Scientist: The target is the transcriptional regulator MntR: MSQEITVSKEDYLKAIIEAESEGHTVIAALLAQWLEVSAPAVTKAVKRLREDGYIEAGREGALKLTTKGREAAHRTALRHHLVERMLSEMFGMEWHQIHTEAERLEHAISPAFEAKLIEKLGEEGDCPHGNKVLPETPAQIKRRGLVALSEATENTDYVVASLYERDSGLLEFLHELGIGPKVAVRVQRRNYDNTMQIKTPNGSVTLGQSAAIRVWVRPSPGSGTRLGTADEPRRRKKT

The starting minibinder is: MSKKKKDEEEDKEAKELLEALIEFLKDLARKLSDDGDDEKRRELLRWIEEFEKLMRKKRVSVDGIMDILFKMARKRRKR

Here is the predicted structure of the unmutated complex.
Amino acid sequence: MSQEITVSKEDYLKAIIEAESEGHTVIAALLAQWLEVSAPAVTKAVKRLREDGYIEAGREGALKLTTKGREAAHRTALRHHLVERMLSEMFGMEWHQIHTEAERLEHAISPAFEAKLIEKLGEEGDCPHGNKVLPETPAQIKRRGLVALSEATENTDYVVASLYERDSGLLEFLHELGIGPKVAVRVQRRNYDNTMQIKTPNGSVTLGQSAAIRVWVRPSPGSGTRLGTADEPRRRKKT
Amino acid sequence: MSKKKKDEEEDKEAKELLEALIEFLKDLARKLSDDGDDEKRRELLRWIEEFEKLMRKKRVSVDGIMDILFKMARKRRKR
């Protein structure tokens, strides 16, 4: 028997902006799936959000955030981000455990407490998973110089820059493999079945495509840096 | 809006946050007990006691909560 879950206005707005960043056309069915609530519950919530001016209808049932809705979603994203950094920096919680706990705690955070967190932690910076405060599209992430691990060049050194944080099972899986923020990785080869052999400091592991698309990496400075020239990287002309 | 009414609303919000923090920390302490990390668990229990002392006061403020959090953060950095 499943328990009824209360989903707040903030949860709906955050889900909409996150789904938009992932390239989805946001419709009621998607929200029901993402938030694990019934279709009638979504219909009622969407109607109220529209009446309150947070969303508007687009073509073919698509839901779009208004300026007011986008501002509220951004504030919710900031609060989540601040709680994650508090859990990491003040409580010492490890990156793979933080997202779920932050979601539990963020609804208890008052504006006065949020202001104090901003004073201590700042509004900018990456969450413990390496993500920006505001959800980013893949194009925006690539513009920052990051590459999806699934698309990384073989035999090139990279460092993990960010990980998709909404899937706690994925984060726990990656953690067990030794793949996490700031970890050095290298794609050794791509296998016929679309898996990849990844070298980590803990050894070599096999990673599937579905996980690899959720890991963003940055080319390592060691690939042709001034310090790297002492190790005679063979035949590389550019860095 | 009266000053007394505003102070009562702020006190209520701070108490709700403090209760959530205490519950969260107690859950964390239980996880540390399962892992057998007695030193971290005992340290965390001391901080929980500090938060519980604050909860028993007539009024609770965000500043009081933040003072304890800053002490926790400073001790972690000295490790």

The structures here are computer models, so every effect on binding is a prediction rather than a measurement.

The first round is Trp47Met + Val62Ala. The binder's Trp47, in helix 2, has no consistent target contact, while Val62, in helix 3, rests against the target's Ala112, Phe113 and Lys116. What happens?

Colleague: The pair comes out ahead in the prediction and becomes the parent. Met47 reaches target Phe91, and Ala62 keeps Ala112 and Phe113. Flexible methionine may fit where a rigid ring cannot, though either change could be responsible.

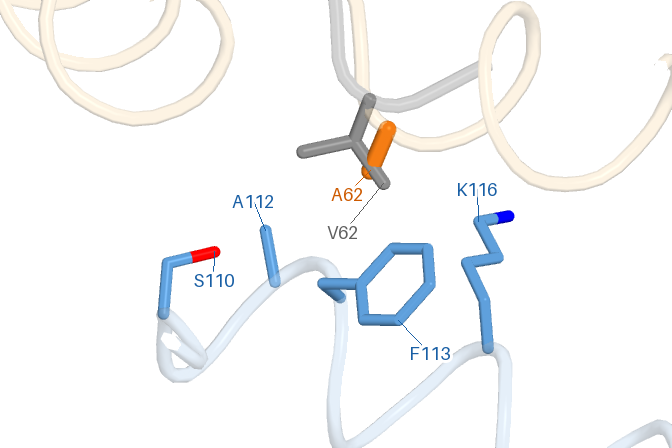
Val62Ala near target Ser110, Ala112, Phe113 and Lys116, with the old side chain gray, the new one orange and target residues blue. Each close-up shows one of several predicted models, with close polar atoms joined by dashes; some don't hold up in repeat predictions, and the text doesn't count them.

Scientist: What about Asp63Glu + Arg76Leu in helix 3? Asp63 forms a salt bridge with target Lys116, and Arg76 hydrogen-bonds to the backbone of target Glu89 and Met90.

Colleague: Predicted binding is stronger, so both carry forward. Glu63 lies along Lys116, and Leu76 meets target Phe91. The binder's Arg77 takes over the bond to Glu89, so the design may gain a hydrophobic contact at little cost.

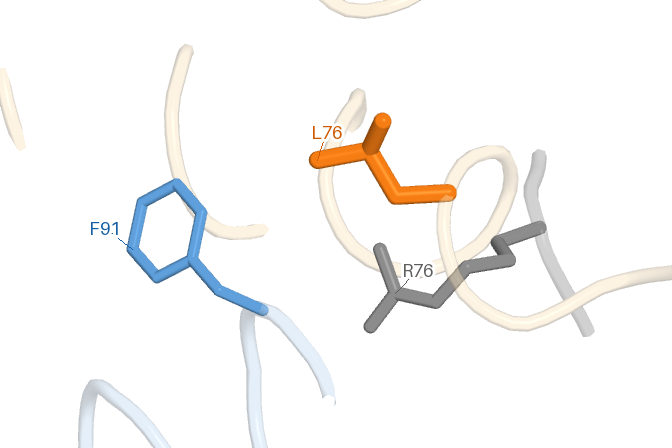
Arg76Leu beside target Phe91, with the old binder laid onto the new pose.

Scientist: Next is Glu23Lys + Met47Gln. Glu23, in helix 1, pairs with target Arg104, and Met47 touches target Phe91.

Colleague: This is expected to be a weaker binder, and the parent stays. Neither new residue holds a target contact. Losing a salt bridge and a nonpolar contact could each do harm.

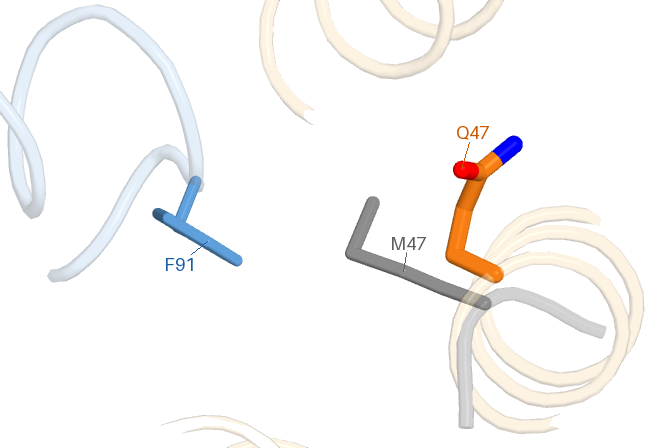
Met47Gln near target Phe91.

Scientist: And Glu16Asp + Phe24Tyr in helix 1? Glu16 grazes target Ala108, while Phe24 sits among the target's Leu87, Phe91, Met93, Glu101 and Leu105.

Colleague: It falls far behind in the prediction, and the binder has no reliable placement. I suspect the hydroxyl added in a mostly greasy pocket, but this pair cannot show that.

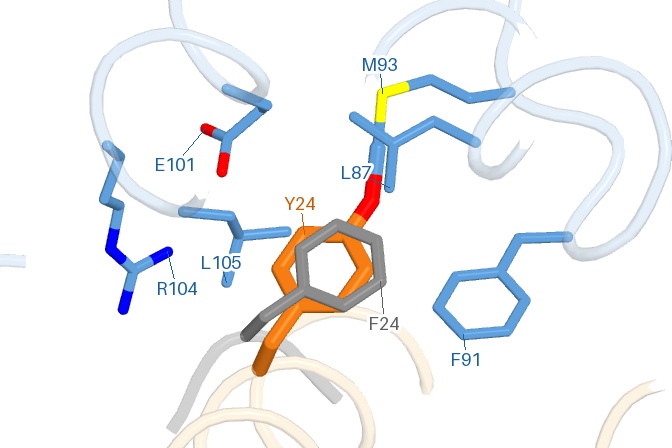
Phe24Tyr with target Leu87, Phe91, Met93, Glu101, Arg104 and Leu105.

Scientist: What does Leu17Tyr do? That helix 1 leucine lies against target Ala108 and Phe113.

Colleague: It is predicted to be very harmful. The modelled complex becomes too uncertain to assign contacts. Tyrosine is probably too bulky or too polar for the space.

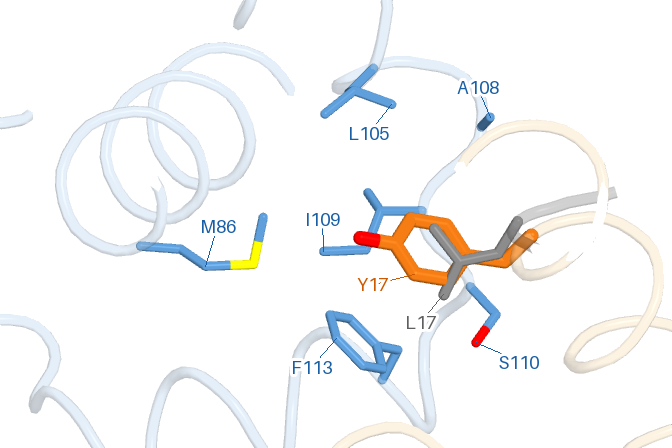
Leu17Tyr with target Met86, Leu105, Ala108, Ile109, Ser110 and Phe113.

Scientist: Suppose it comes as Leu17Tyr + Lys40Thr. Leu17 has those same partners, and Lys40, in helix 2, brushes target Phe91 and Gly92.

Colleague: Predicted binding is again much weaker than the parent's, with no dependable pose. Thr40 does not rescue Tyr17, and its own effect remains unknown.

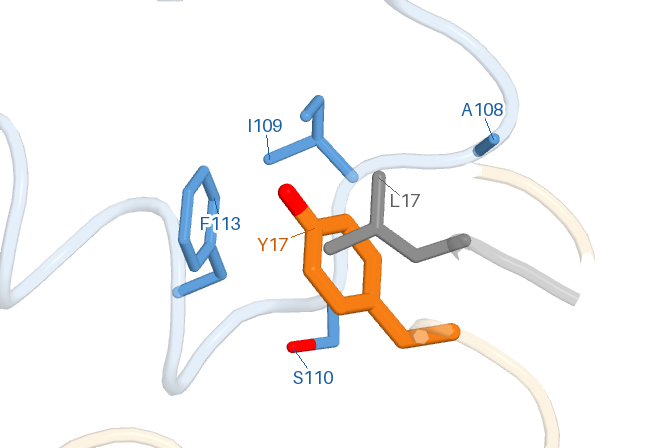
Leu17Tyr with target Ala108, Ile109, Ser110 and Phe113.

Scientist: How about Phe24Tyr alone, in the pocket lined by target Leu87, Phe91, Met93, Glu101 and Leu105?

Colleague: That comes out far behind in the prediction, again without a trustworthy pose. So one added hydroxyl is enough. Likely it crowds the pocket or is buried without a good hydrogen-bond partner.

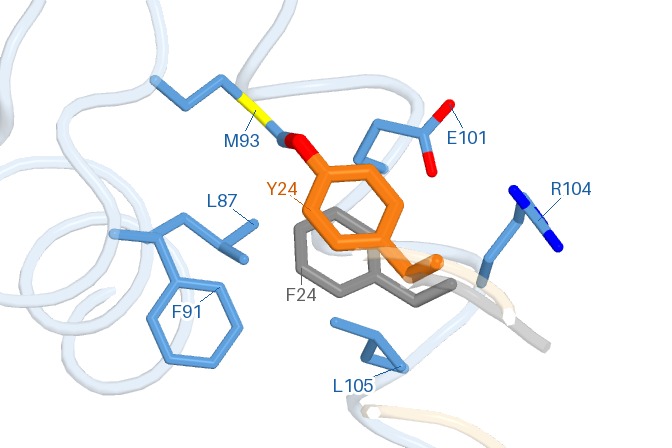
Phe24Tyr among target Leu87, Phe91, Met93, Glu101, Arg104 and Leu105.

Scientist: Now Glu13Ile + Glu16Ala in helix 1. Glu13 touches target Ser110, and Glu16 only skims target Ala108.

Colleague: Expect a much weaker binder, so the parent stands. Ile13 and Ala16 keep the same neighbors, and the contacts do not explain the drop. Perhaps the lost charges matter, or branched isoleucine suits the helix less well.

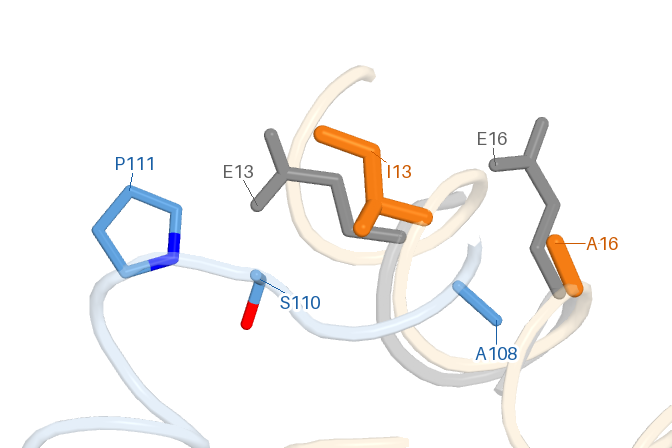
Glu13Ile + Glu16Ala near target Ala108, Ser110 and Pro111.

Scientist: What of Leu28Tyr + Glu63Leu? Leu28, in helix 1, hardly reaches target Met93, and Glu63 lies along target Lys116.

Colleague: The pair is predicted to be harmless but no help, and is not kept. Tyr28 settles against Met93 and Leu63 still touches Lys116, while the binder's Asp27 loses its salt bridge to target Arg104. Gains and losses may cancel.

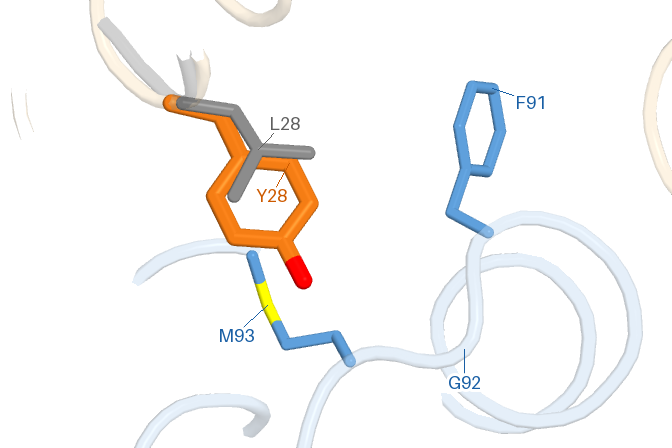
Leu28Tyr near target Phe91, Gly92 and Met93.

Scientist: Take Ala62Ile + Ile65Val in helix 3. Both old residues touch target Phe113, and Ala62 also meets target Ala112.

Colleague: Predicted binding is far weaker. Ile62 keeps both partners, but the shorter Val65 loses Phe113, and the binder's Phe24, Glu63 and Met66 each lose a contact. Extra bulk at 62 may push the helix away while Val65 leaves a gap.

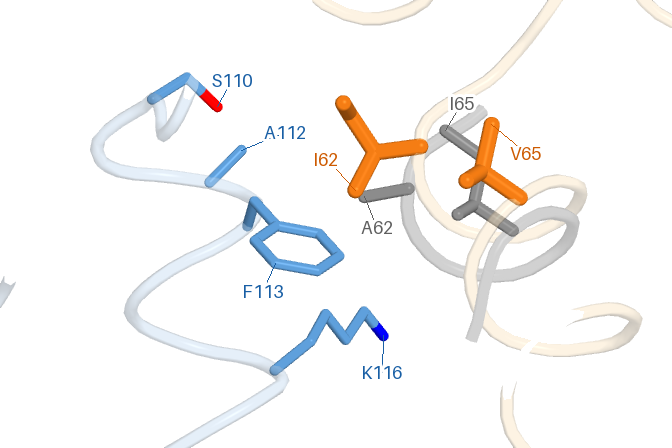
Ala62Ile + Ile65Val with target Ser110, Ala112, Phe113 and Lys116.

Scientist: Then Leu28Met + Met47Asp? Leu28 is just within reach of target Met93, and Met47 rests on target Phe91.

Colleague: The design comes out behind in the prediction and is dropped. Met28 packs against Met93, but Asp47 loses Phe91. Like the glutamine result, this suggests that position 47 needs a nonpolar side chain, though neither was changed alone.

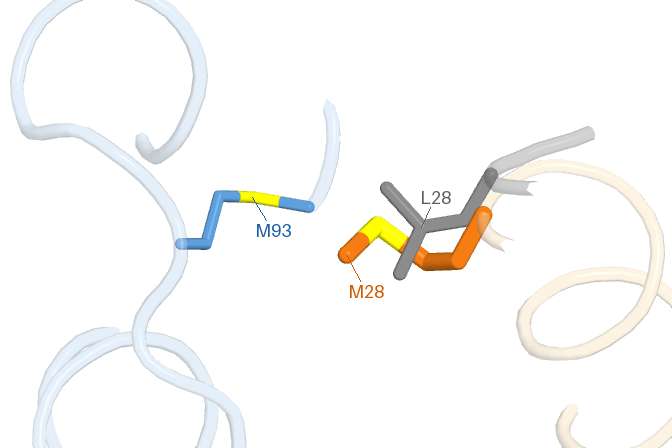
Leu28Met beside target Met93.

Scientist: And Asp27Arg + Leu28Met? Asp27, in helix 1, has a salt bridge to target Arg104, and Leu28 has its faint contact with target Met93.

Colleague: Together they are predicted to be helpful, giving a new parent. Arg27 pairs with target Glu101, despite the like charge of Arg104 nearby, and Met28 reaches target Phe91. The new ion pair, the extra packing or both could account for it.

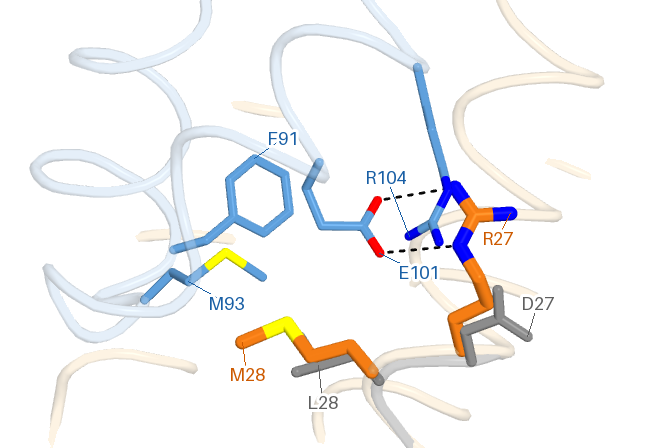
Asp27Arg + Leu28Met with target Phe91, Met93, Glu101 and Arg104.

Scientist: Next, Arg27Asn + Ala62Val. Arg27 pairs with target Glu101, and Ala62 sits against target Ala112 and Phe113.

Colleague: The parent is expected to be the stronger binder and stays. Asn27 offers Glu101 only a hydrogen bond. Val62 keeps its neighbors, but the binder's Ile65 loses Phe113 and Met66 loses target Leu117. That resembles the Ile62 design and hints again that 62 should be small.

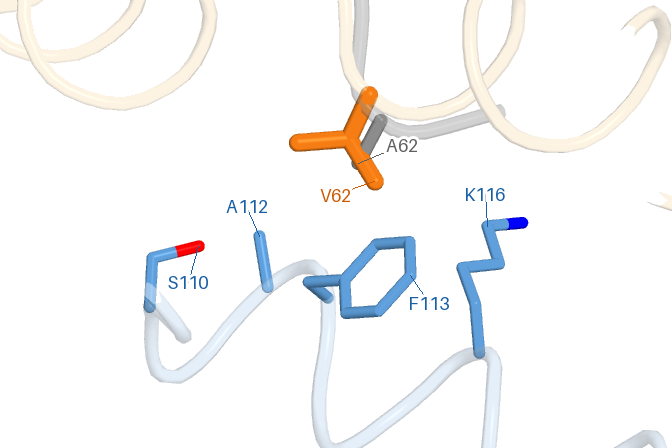
Ala62Val with target Ser110, Ala112, Phe113 and Lys116.

Scientist: What about Leu17Ile + Arg27Lys? Leu17 contacts target Ala108 and Phe113, and Arg27 has its bridge to target Glu101.

Colleague: Predicted binding weakens, so neither is kept. Lys27 preserves the bridge, while Ile17 holds Phe113 but loses Ala108. Leucine's shape may matter, or lysine may be a poorer partner than arginine.

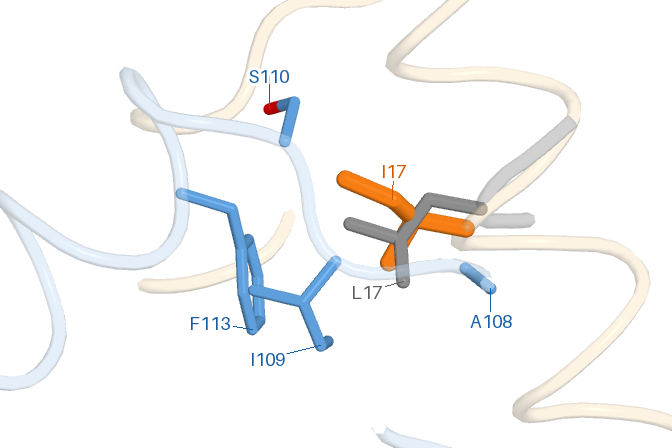
Leu17Ile with target Ala108, Ile109, Ser110 and Phe113.

Scientist: Consider Ala20Gln + Ile65His. Ala20, in helix 1, lightly touches target Leu105 and Ala108, and Ile65 leans on target Phe113.

Colleague: These are predicted to be severely harmful, leaving no credible pose. Both put polar groups against nonpolar surface, and glutamine may not fit where alanine does. Either could be the cause.

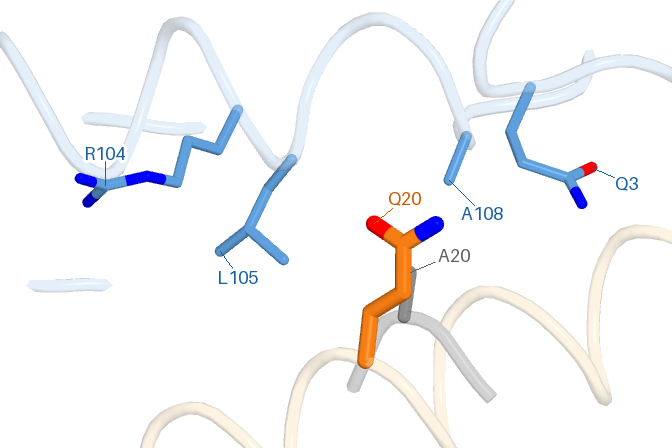
Ala20Gln with target Gln3, Arg104, Leu105 and Ala108.

Scientist: How does Phe70Trp fare? In the parent, this helix 3 ring lies against target Met90 and Lys120.

Colleague: It comes out ahead in the prediction and is carried forward. Trp70 has the same partners, so its larger ring probably covers more of the methionine and the lysine's hydrocarbon stem.

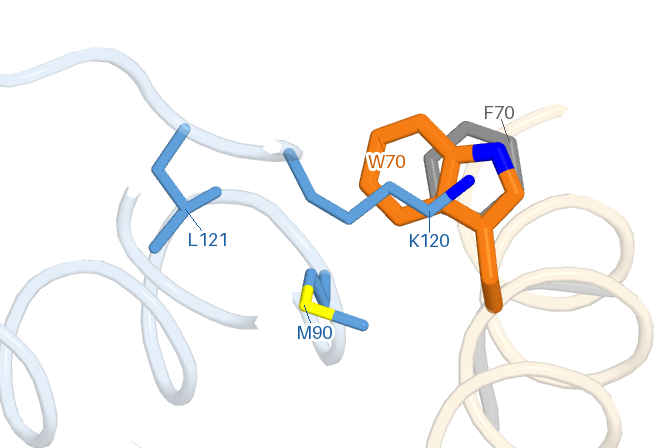
Phe70Trp with target Met90, Lys120 and Leu121.

Scientist: And Leu25Ala + Ala73Arg? Leu25, in helix 1, touches target Phe91, and Ala73, in helix 3, touches target Met90.

Colleague: The result is expected to be a stronger binder and replaces the parent. Ala25 gives up its contact, while Arg73 stays on Met90. The binder's Leu44 now reaches Phe91, Met66 reaches Met90, and Lys40 hydrogen-bonds to the backbone of target Gly92. Trimming Leu25 may let helix 2 settle closer, though Arg73's long stem could also contribute.

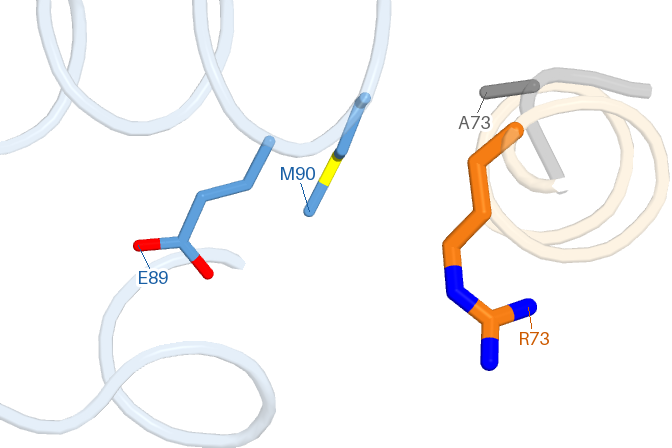
Ala73Arg near target Glu89 and Met90.

Scientist: Which design is best overall?

Colleague: That one, which comes out far ahead of the start in the prediction and has a confidently modelled interface. It carries Leu25Ala + Asp27Arg + Leu28Met + Trp47Met + Val62Ala + Asp63Glu + Phe70Trp + Ala73Arg + Arg76Leu.

Its sequence is: MSKKKKDEEEDKEAKELLEALIEFAKRMARKLSDDGDDEKRRELLRMIEEFEKLMRKKRVSAEGIMDILWKMRRKLRKR

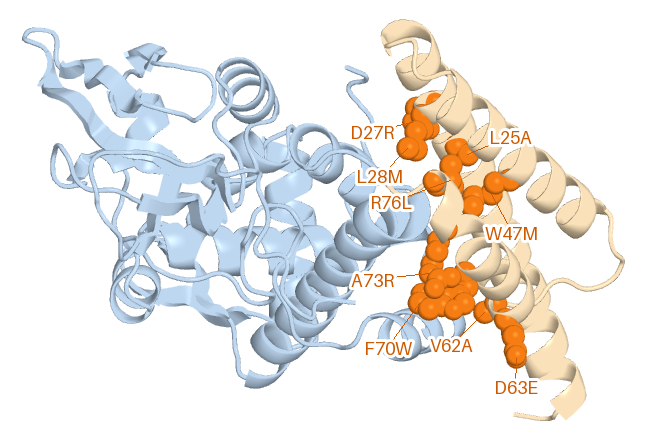
The final complex, with the target pale blue, the binder pale orange and side chains that differ from the start as orange spheres.

Scientist: So what does MntR want from a binder?

Colleague: The predictions favor closely fitted hydrophobic packing around the target's Met90, Phe91 and Phe113. On the binder, that means phenylalanine at 24 and leucine at 17, with Ile65, Met66 and Leu69 against Phe113 and a small alanine at 62. Met28, Leu44, Met47 and Leu76 surround Phe91, and tryptophan at 70 covers Met90 and Lys120. Around this core, the favored design pairs Arg27 with target Glu101 and Glu63 with target Lys116, although leucine at 63 is tolerated in one pair.

The clearest thing to avoid is tyrosine at binder position 17 or 24. With less certainty, because the changes come in pairs, the predictions also disfavor polar residues at 47, larger branched ones at 62, shorter or polar ones at 65, glutamine at 20, and giving up the glutamates at 13, 16 and 23.